# A nanobody against Anopheles odorant-binding protein 2

Odorant-binding protein 2 of the Anopheles mosquito belongs to a family of small, helical carriers of hydrophobic molecules. The site considered here combines nonpolar side chains on several helices, polar groups near the amino terminus, and the backbone of the carboxy-terminal tail.

Target sequence: MEQFRSECLRETGTTDDQIEQFNSPQSVQASHELRCYMYCMFRLHNVTRPNGELDLIDVYHAIPKQFNSIAMKVLAKCNKSTEPISDACERAYSHHRCWKETEPEHYHLF

Starting nanobody: EVQLQASGGGLVQAGGSLRLSCAASGRIFYNWQIAWFRQAPGKEREFVTAILGSGVTLSYTDSVKGRFTISRDNAKNTVYLEMNSLKPEDTAVYYCATVELPLGFLGYDAKYFEYWGQGTQVTVSS

The two are predicted to dock like this:
Amino acid sequence: MEQFRSECLRETGTTDDQIEQFNSPQSVQASHELRCYMYCMFRLHNVTRPNGELDLIDVYHAIPKQFNSIAMKVLAKCNKSTEPISDACERAYSHHRCWKETEPEHYHLF
Amino acid sequence: EVQLQASGGGLVQAGGSLRLSCAASGRIFYNWQIAWFRQAPGKEREFVTAILGSGVTLSYTDSVKGRFTISRDNAKNTVYLEMNSLKPEDTAVYYCATVELPLGFLGYDAKYFEYWGQGTQVTVSS
Repeated sequence: MEQFRSECLRETGTTDDQIEQFNSPQSVQASHELRCYMYCMFRLHNVTRPNGELDLIDVYHAIPKQFNSIAMKVLAKCNKSTEPISDACERAYSHHRCWKETEPEHYHLF
Repeated sequence: EVQLQASGGGLVQAGGSLRLSCAASGRIFYNWQIAWFRQAPGKEREFVTAILGSGVTLSYTDSVKGRFTISRDNAKNTVYLEMNSLKPEDTAVYYCATVELPLGFLGYDAKYFEYWGQGTQVTVSS
């Protein structure tokens, strides 16, 4: 798990300060690098389909099962699978932004 | 498997201080959530505070804000709860608990935590 974070920071050029800034209350701003970091982390956790969409079955596989109700609530509200795919980094960011806006007390970007 | 050892409880007069320790047998990485819970006689287990393995403090329940401080010593793989200005209503068995969070979902209810330590009794006399 620590390998994934290090790999995604290196791959995208994202900094710890950018992650810390995004975790500030009410912050929703993310650079392109940070948006691609979000996608990289989804990819390495094996929770994406080839087109960049989040896969709910893979999410259940990746998280402790006691969190399934929070995950289902957030993904149901924030899942826009009918929208065109324009960019995997932007799609990952839209999930993270929506999660943070929907459940700010239950959200943290690692 | 992670095993937790909570310690540092005792009897203290109102206004006093205690420091609780939660030592982990396994390594706690940046993406683990570690929390203190407490259970007073006849009440349900209540969330007190939490910290991430990265050292980021998450939340304090309202009744302890400004009086309790959670911290982590990465070198000792230990989480601390510094309790100041103790009140009789802080009397409880204190538990530490943890869970690994590979994705960014946090929880503050006891049901979210997978590993639990034995409790340590804190008694605050008036």

Numbering runs sequentially along each chain and follows no antibody scheme. Nothing here is measured by experiment: structures and binding effects alike are computed predictions.

## 1. Gly104 to Thr

Binder Gly104, in CDR3, makes a backbone-to-backbone hydrogen bond with target His108. With threonine here, computed binding goes down sharply from the starting design. The mutant has no reliably modelled pose, but a branched side chain plausibly crowds the paired backbones.

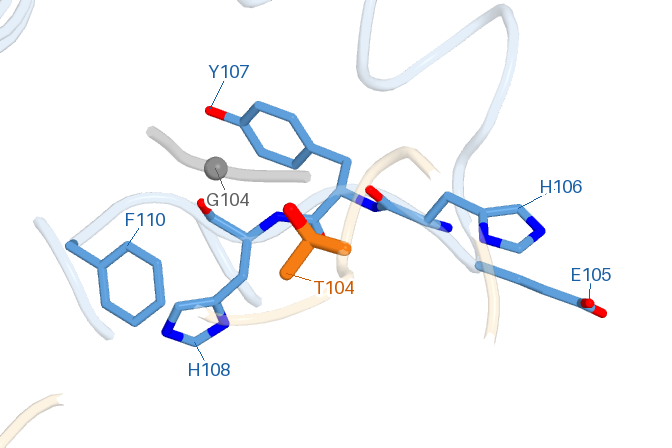
Gly104 to Thr, overlaid on the earlier pose, with the old residue gray, the new one orange, and target Glu105 through His108 and Phe110 blue. Throughout, dashed lines are the polar contacts of just the one model drawn; a bond that most other predictions lack is treated as absent in the text.

## 2. Glu114 to Leu

Binder Glu114, late in CDR3, only grazes target Gln66. The edit is predicted to be severely damaging. No dependable pose emerges, and so marginal a contact does not explain the loss.

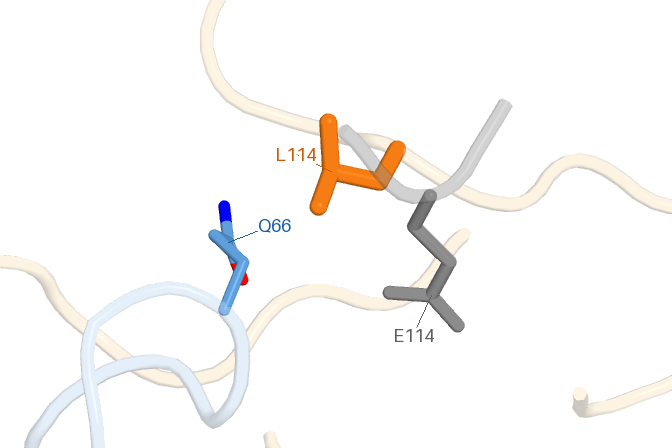
Glu114 to Leu beside target Gln66.

## 3. Tyr30 to Thr and Asn31 to Asp

In the binder's CDR1, Tyr30 lies against target Glu2, Arg5 and Phe110, while Asn31 also meets Phe110. The double mutant ranks far lower. Its placement is uncertain; losing the ring or adding an acid near target Glu2 could be responsible.

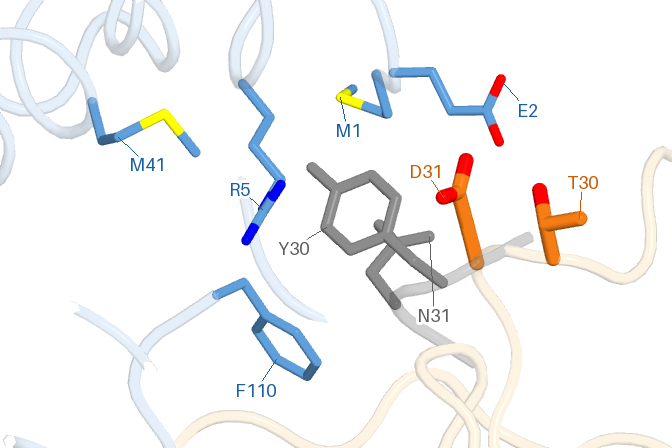
Tyr30 to Thr and Asn31 to Asp, overlaid on the earlier pose, with target Glu2, Arg5 and Phe110.

## 4. Leu101 to Trp

Binder Leu101, in CDR3, touches target Phe67 and Phe110. The tryptophan mutant is much less likely to bind, by the model. It finds no convincing pose, perhaps because the indole is too large for the space by those rings.

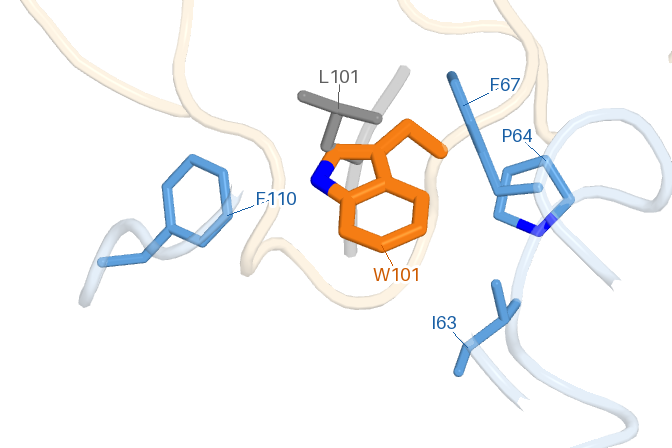
Leu101 to Trp with target Ile63, Pro64, Phe67 and Phe110.

## 5. Tyr112 to Arg

Binder Tyr112, in CDR3, rests on target Gln66, Phe67 and Ile70, and its backbone hydrogen-bonds to Gln66. The mutant is expected to be a weaker binder. Arginine bonds to the Gln66 backbone and keeps Phe67 but leaves Ile70. Elsewhere, binder Arg27 gains a salt bridge to target Glu2, and binder Leu106 loses a hydrogen bond to target His106. A positive charge may suit position 112 poorly.

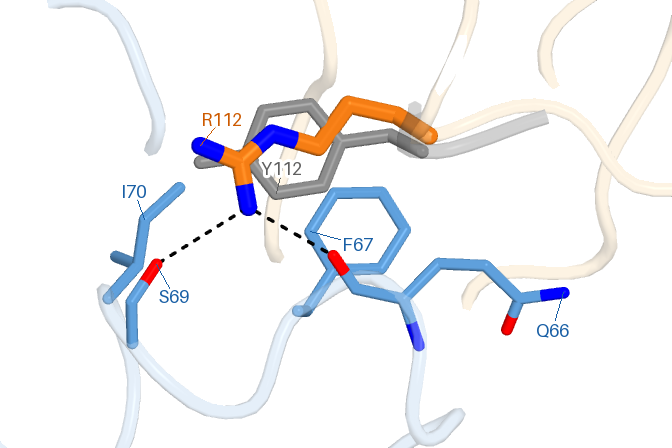
Tyr112 to Arg near target Gln66, Phe67 and Ile70.

## 6. Tyr30 to Arg and Leu103 to Asp

Binder Tyr30 contacts target Glu2, Arg5 and Phe110, and CDR3's Leu103 contacts target His45 and Val47. Computed binding goes down steeply. The arginine loses Phe110 and sits near the like charge of Arg5, while the aspartate trades leucine's partners for target Met1. Repulsion and lost nonpolar packing may both contribute.

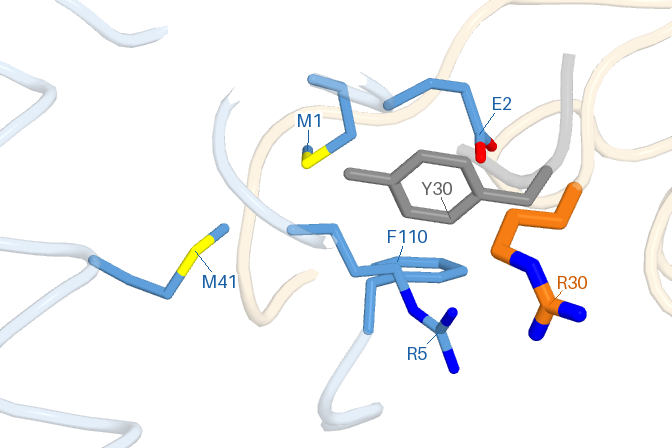
Tyr30 to Arg with target Glu2, Arg5 and Phe110.

## 7. Phe29 to Ser

Binder Phe29, in CDR1, leans on target Glu2. Serine is predicted to be advantageous, and this mutant replaces the start as the best design so far. The serine hydrogen-bonds to Glu2, binder Arg27 forms a salt bridge with the same acid, and binder Tyr30 reaches target Met1. A small polar group probably complements a carboxylate better than a phenyl ring does.

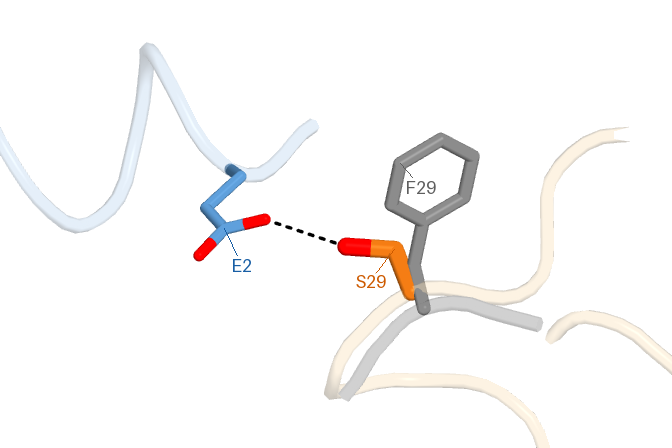
Phe29 to Ser beside target Glu2.

## 8. Pro102 to Tyr

In the best design so far, CDR3's Pro102 touches target Pro64 and hydrogen-bonds through its backbone to target His45. The mutant ranks lower. Tyrosine meets target Met1 and Pro64 but loses the His45 bond, suggesting that the ring, placed this way, repays too little.

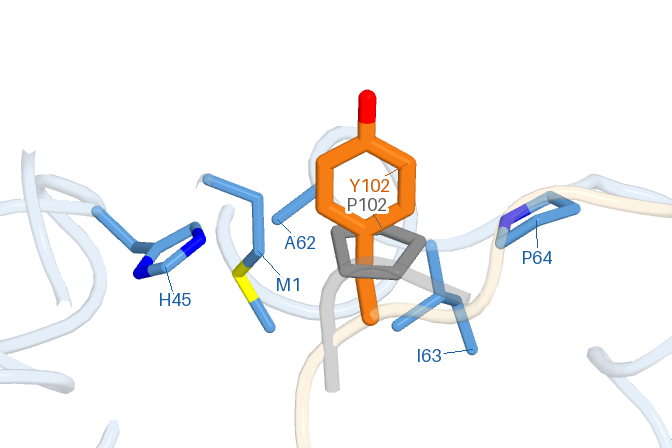
Pro102 to Tyr with target Met1, His45 and Pro64.

## 9. Tyr112 to Glu

Binder Tyr112 still bonds to target Gln66 and covers Gln66, Phe67 and Ile70. Glutamate is predicted to be tolerated, with essentially no change, and is not carried forward. It touches only Phe67, and binder Leu106 loses a hydrogen bond to target His106. Apparently neither that bond nor the tyrosine ring is essential.

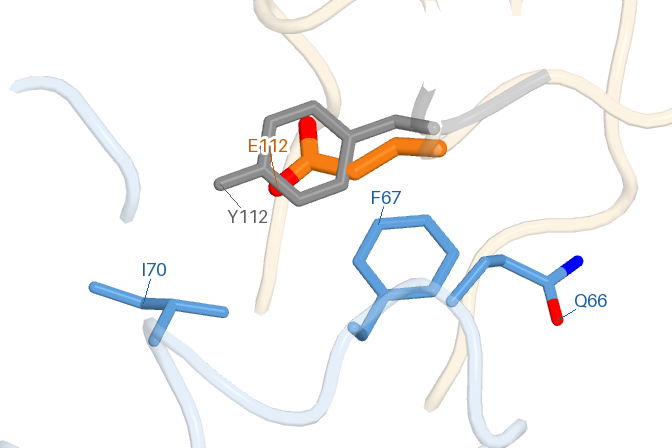
Tyr112 to Glu near target Gln66, Phe67 and Ile70.

## 10. Leu103 to Val and Tyr112 to Ile

Binder Leu103 now sits against target Phe42 and Ile63, and binder Tyr112 against target Gln66, Phe67 and Ile70. This mutant is expected to be a much weaker binder. Valine meets target Met1 and His45 instead, while isoleucine loses Ile70 and the Gln66 hydrogen bond. Valine may be too short, though neither edit is tested alone.

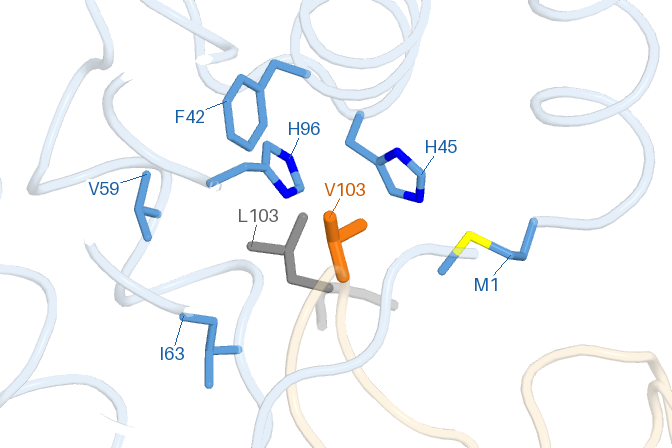
Leu103 to Val among target Met1, Phe42, His45 and Ile63.

## 11. Gly107 to Trp

Binder Gly107, in CDR3, lightly brushes target Phe67 and His106. The edit is predicted to be strongly damaging. Tryptophan presses on both, but binder Leu101 loses target Phe67, binder Phe105 loses target Ala71, and binder Leu106 gives up a bond to His106. The bulky ring seems to displace its neighbours.

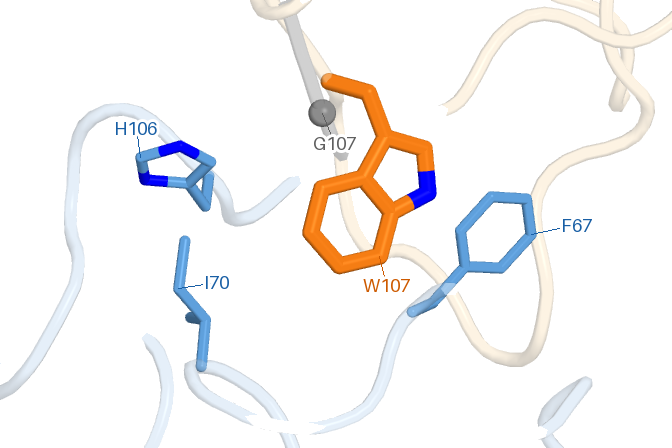
Gly107 to Trp with target Phe67, Ile70 and His106.

## 12. Leu52 to Phe and Phe113 to Ser

Leu52, in the binder's CDR2, rests on target His108 and Phe110; CDR3's Phe113 scarcely reaches target Gln66. By the model, the mutant is far less likely to bind. Without a trustworthy pose, crowding at position 52 and lost support for CDR3 are only possibilities.

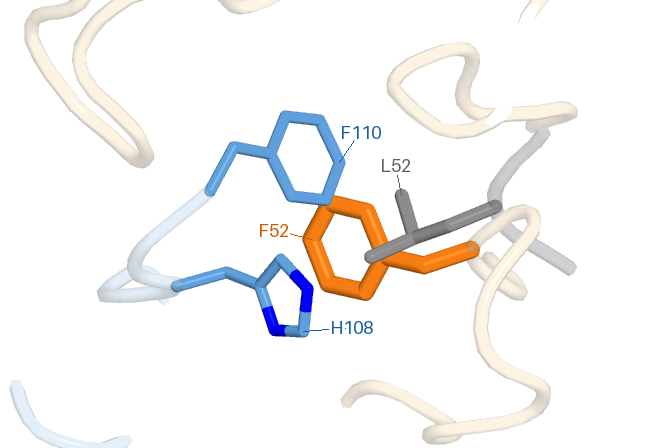
Leu52 to Phe beside target His108 and Phe110.

## 13. Tyr112 to Asp and Glu114 to Arg

Binder Tyr112 spans target Gln66, Phe67 and Ile70, while binder Glu114 skims Gln66. Together the edits rank far lower. Aspartate retains only Phe67, and arginine remains peripheral. Binder Arg27 and Ser29 lose their bonds to target Glu2, hinting at a wider shift that cannot be assigned to either edit.

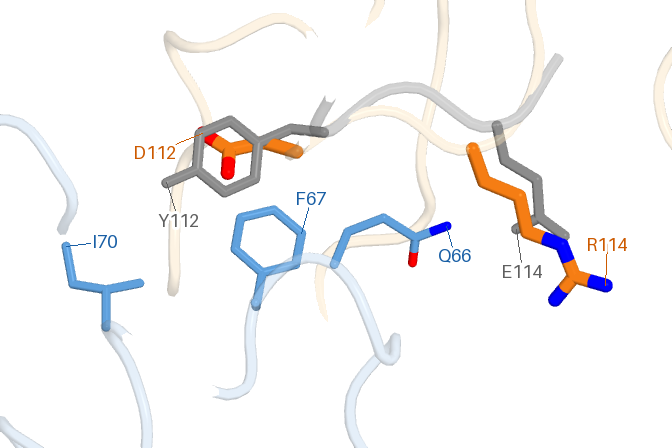
Tyr112 to Asp and Glu114 to Arg with target Gln66, Phe67 and Ile70.

## 14. Gly104 to Ser

Binder Gly104 pairs its backbone with that of target His108. With serine, computed binding goes down. The pairing survives, and serine adds a bond to the His108 backbone and contact with target Tyr107. However, binder Phe105 loses target Ala71, and binder Arg27 loses its salt bridge. Even a small side chain here may push the binder out of position.

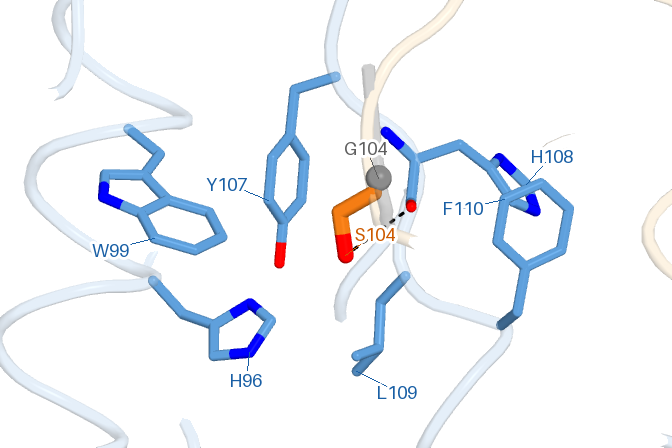
Gly104 to Ser with target Trp99, Tyr107, His108 and Phe110.

## 15. Pro102 to Tyr and Gly107 to Leu

Binder Pro102 engages target His45 and Pro64, while binder Gly107 hardly meets target Phe67 and His106. The mutant is expected to be a stronger binder and becomes the best design so far.

Tyrosine now hydrogen-bonds to the backbones of target His45 and Ala62 and nestles among His45, Ile63, Pro64 and Phe67. Leucine also touches Phe67. Binder Ser59 gains a hydrogen bond to target Glu105, while binder Leu106 and Tyr112 each lose one. Since tyrosine alone ranks lower, leucine makes the difference, perhaps by helping to seat the ring without tryptophan's bulk. Leucine alone is untested.

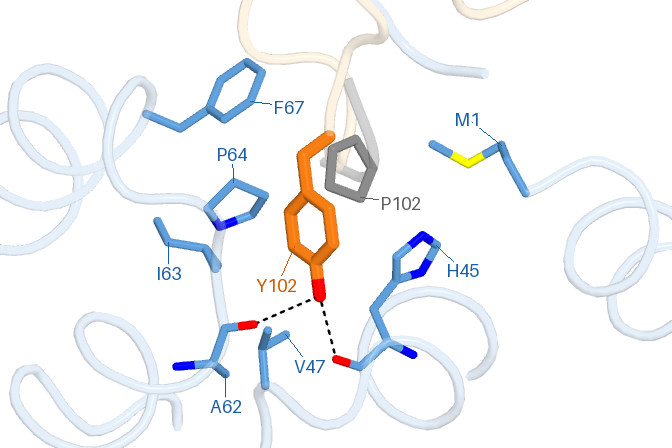
Pro102 to Tyr among target His45, Ala62, Ile63, Pro64 and Phe67.

## 16. Tyr102 to Phe and Tyr112 to Glu

Binder Tyr102 bonds to the target backbone at His45 and Ala62 and contacts His45, Ile63, Pro64 and Phe67; binder Tyr112 now touches only target Gln66. Computed binding goes up, and both edits are kept. Phenylalanine gives up the hydrogen bonds, retains the packing and adds target Val47, while glutamate stays against Gln66. Nonpolar fit may matter more than the hydroxyl, but the two edits cannot be credited separately.

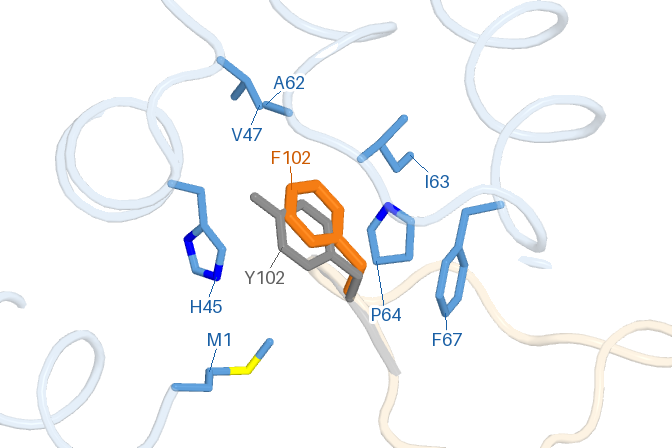
Tyr102 to Phe among target His45, Val47, Ile63, Pro64 and Phe67.

## The resulting design

Mutant 16 is the best overall and ranks far higher than the start in predicted binding, with a confidently modelled interface. It carries Phe29 to Ser, Pro102 to Phe, Gly107 to Leu and Tyr112 to Glu.

Final sequence: EVQLQASGGGLVQAGGSLRLSCAASGRISYNWQIAWFRQAPGKEREFVTAILGSGVTLSYTDSVKGRFTISRDNAKNTVYLEMNSLKPEDTAVYYCATVELFLGFLLYDAKEFEYWGQGTQVTVSS

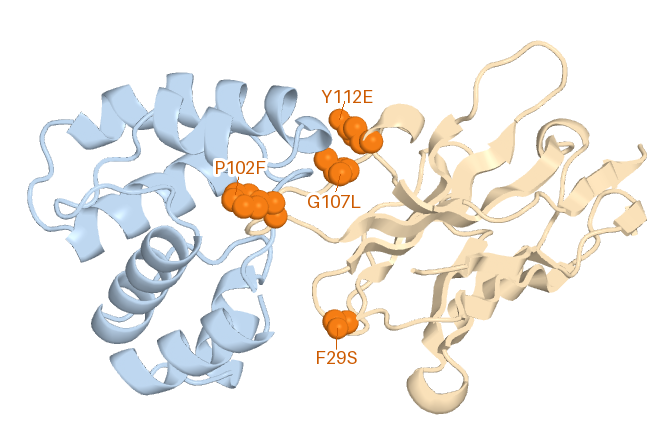
The final complex, with the target pale blue, the binder pale orange, and side chains that differ from the start as orange spheres.

## What this target wants

The predictions favor a hydrophobic CDR3 with carefully sized side chains. Binder Leu101, Phe102 and Leu107 gather around target Phe67, with a ring at 102 favored only alongside Leu107. Binder Leu103 covers target Phe42, His45 and Val47, while binder Phe105, never edited, reaches target Ile70, Ala71, Val74 and Trp99.

The target's tail is held by backbone pairing from binder Gly104 and Leu106, with packing from binder Tyr30, Leu52 and Tyr108. Target Glu2 favors a small polar partner at binder position 29, and binder position 112 accepts tyrosine or glutamate.

The predictions discourage replacing binder Gly104, or placing tryptophan at 101 or 107, arginine at 112 or leucine at 114. On the less certain evidence of paired edits, they also favor keeping binder Tyr30, Asn31, Leu52 and Phe113, and avoiding a shorter or charged side chain at 103.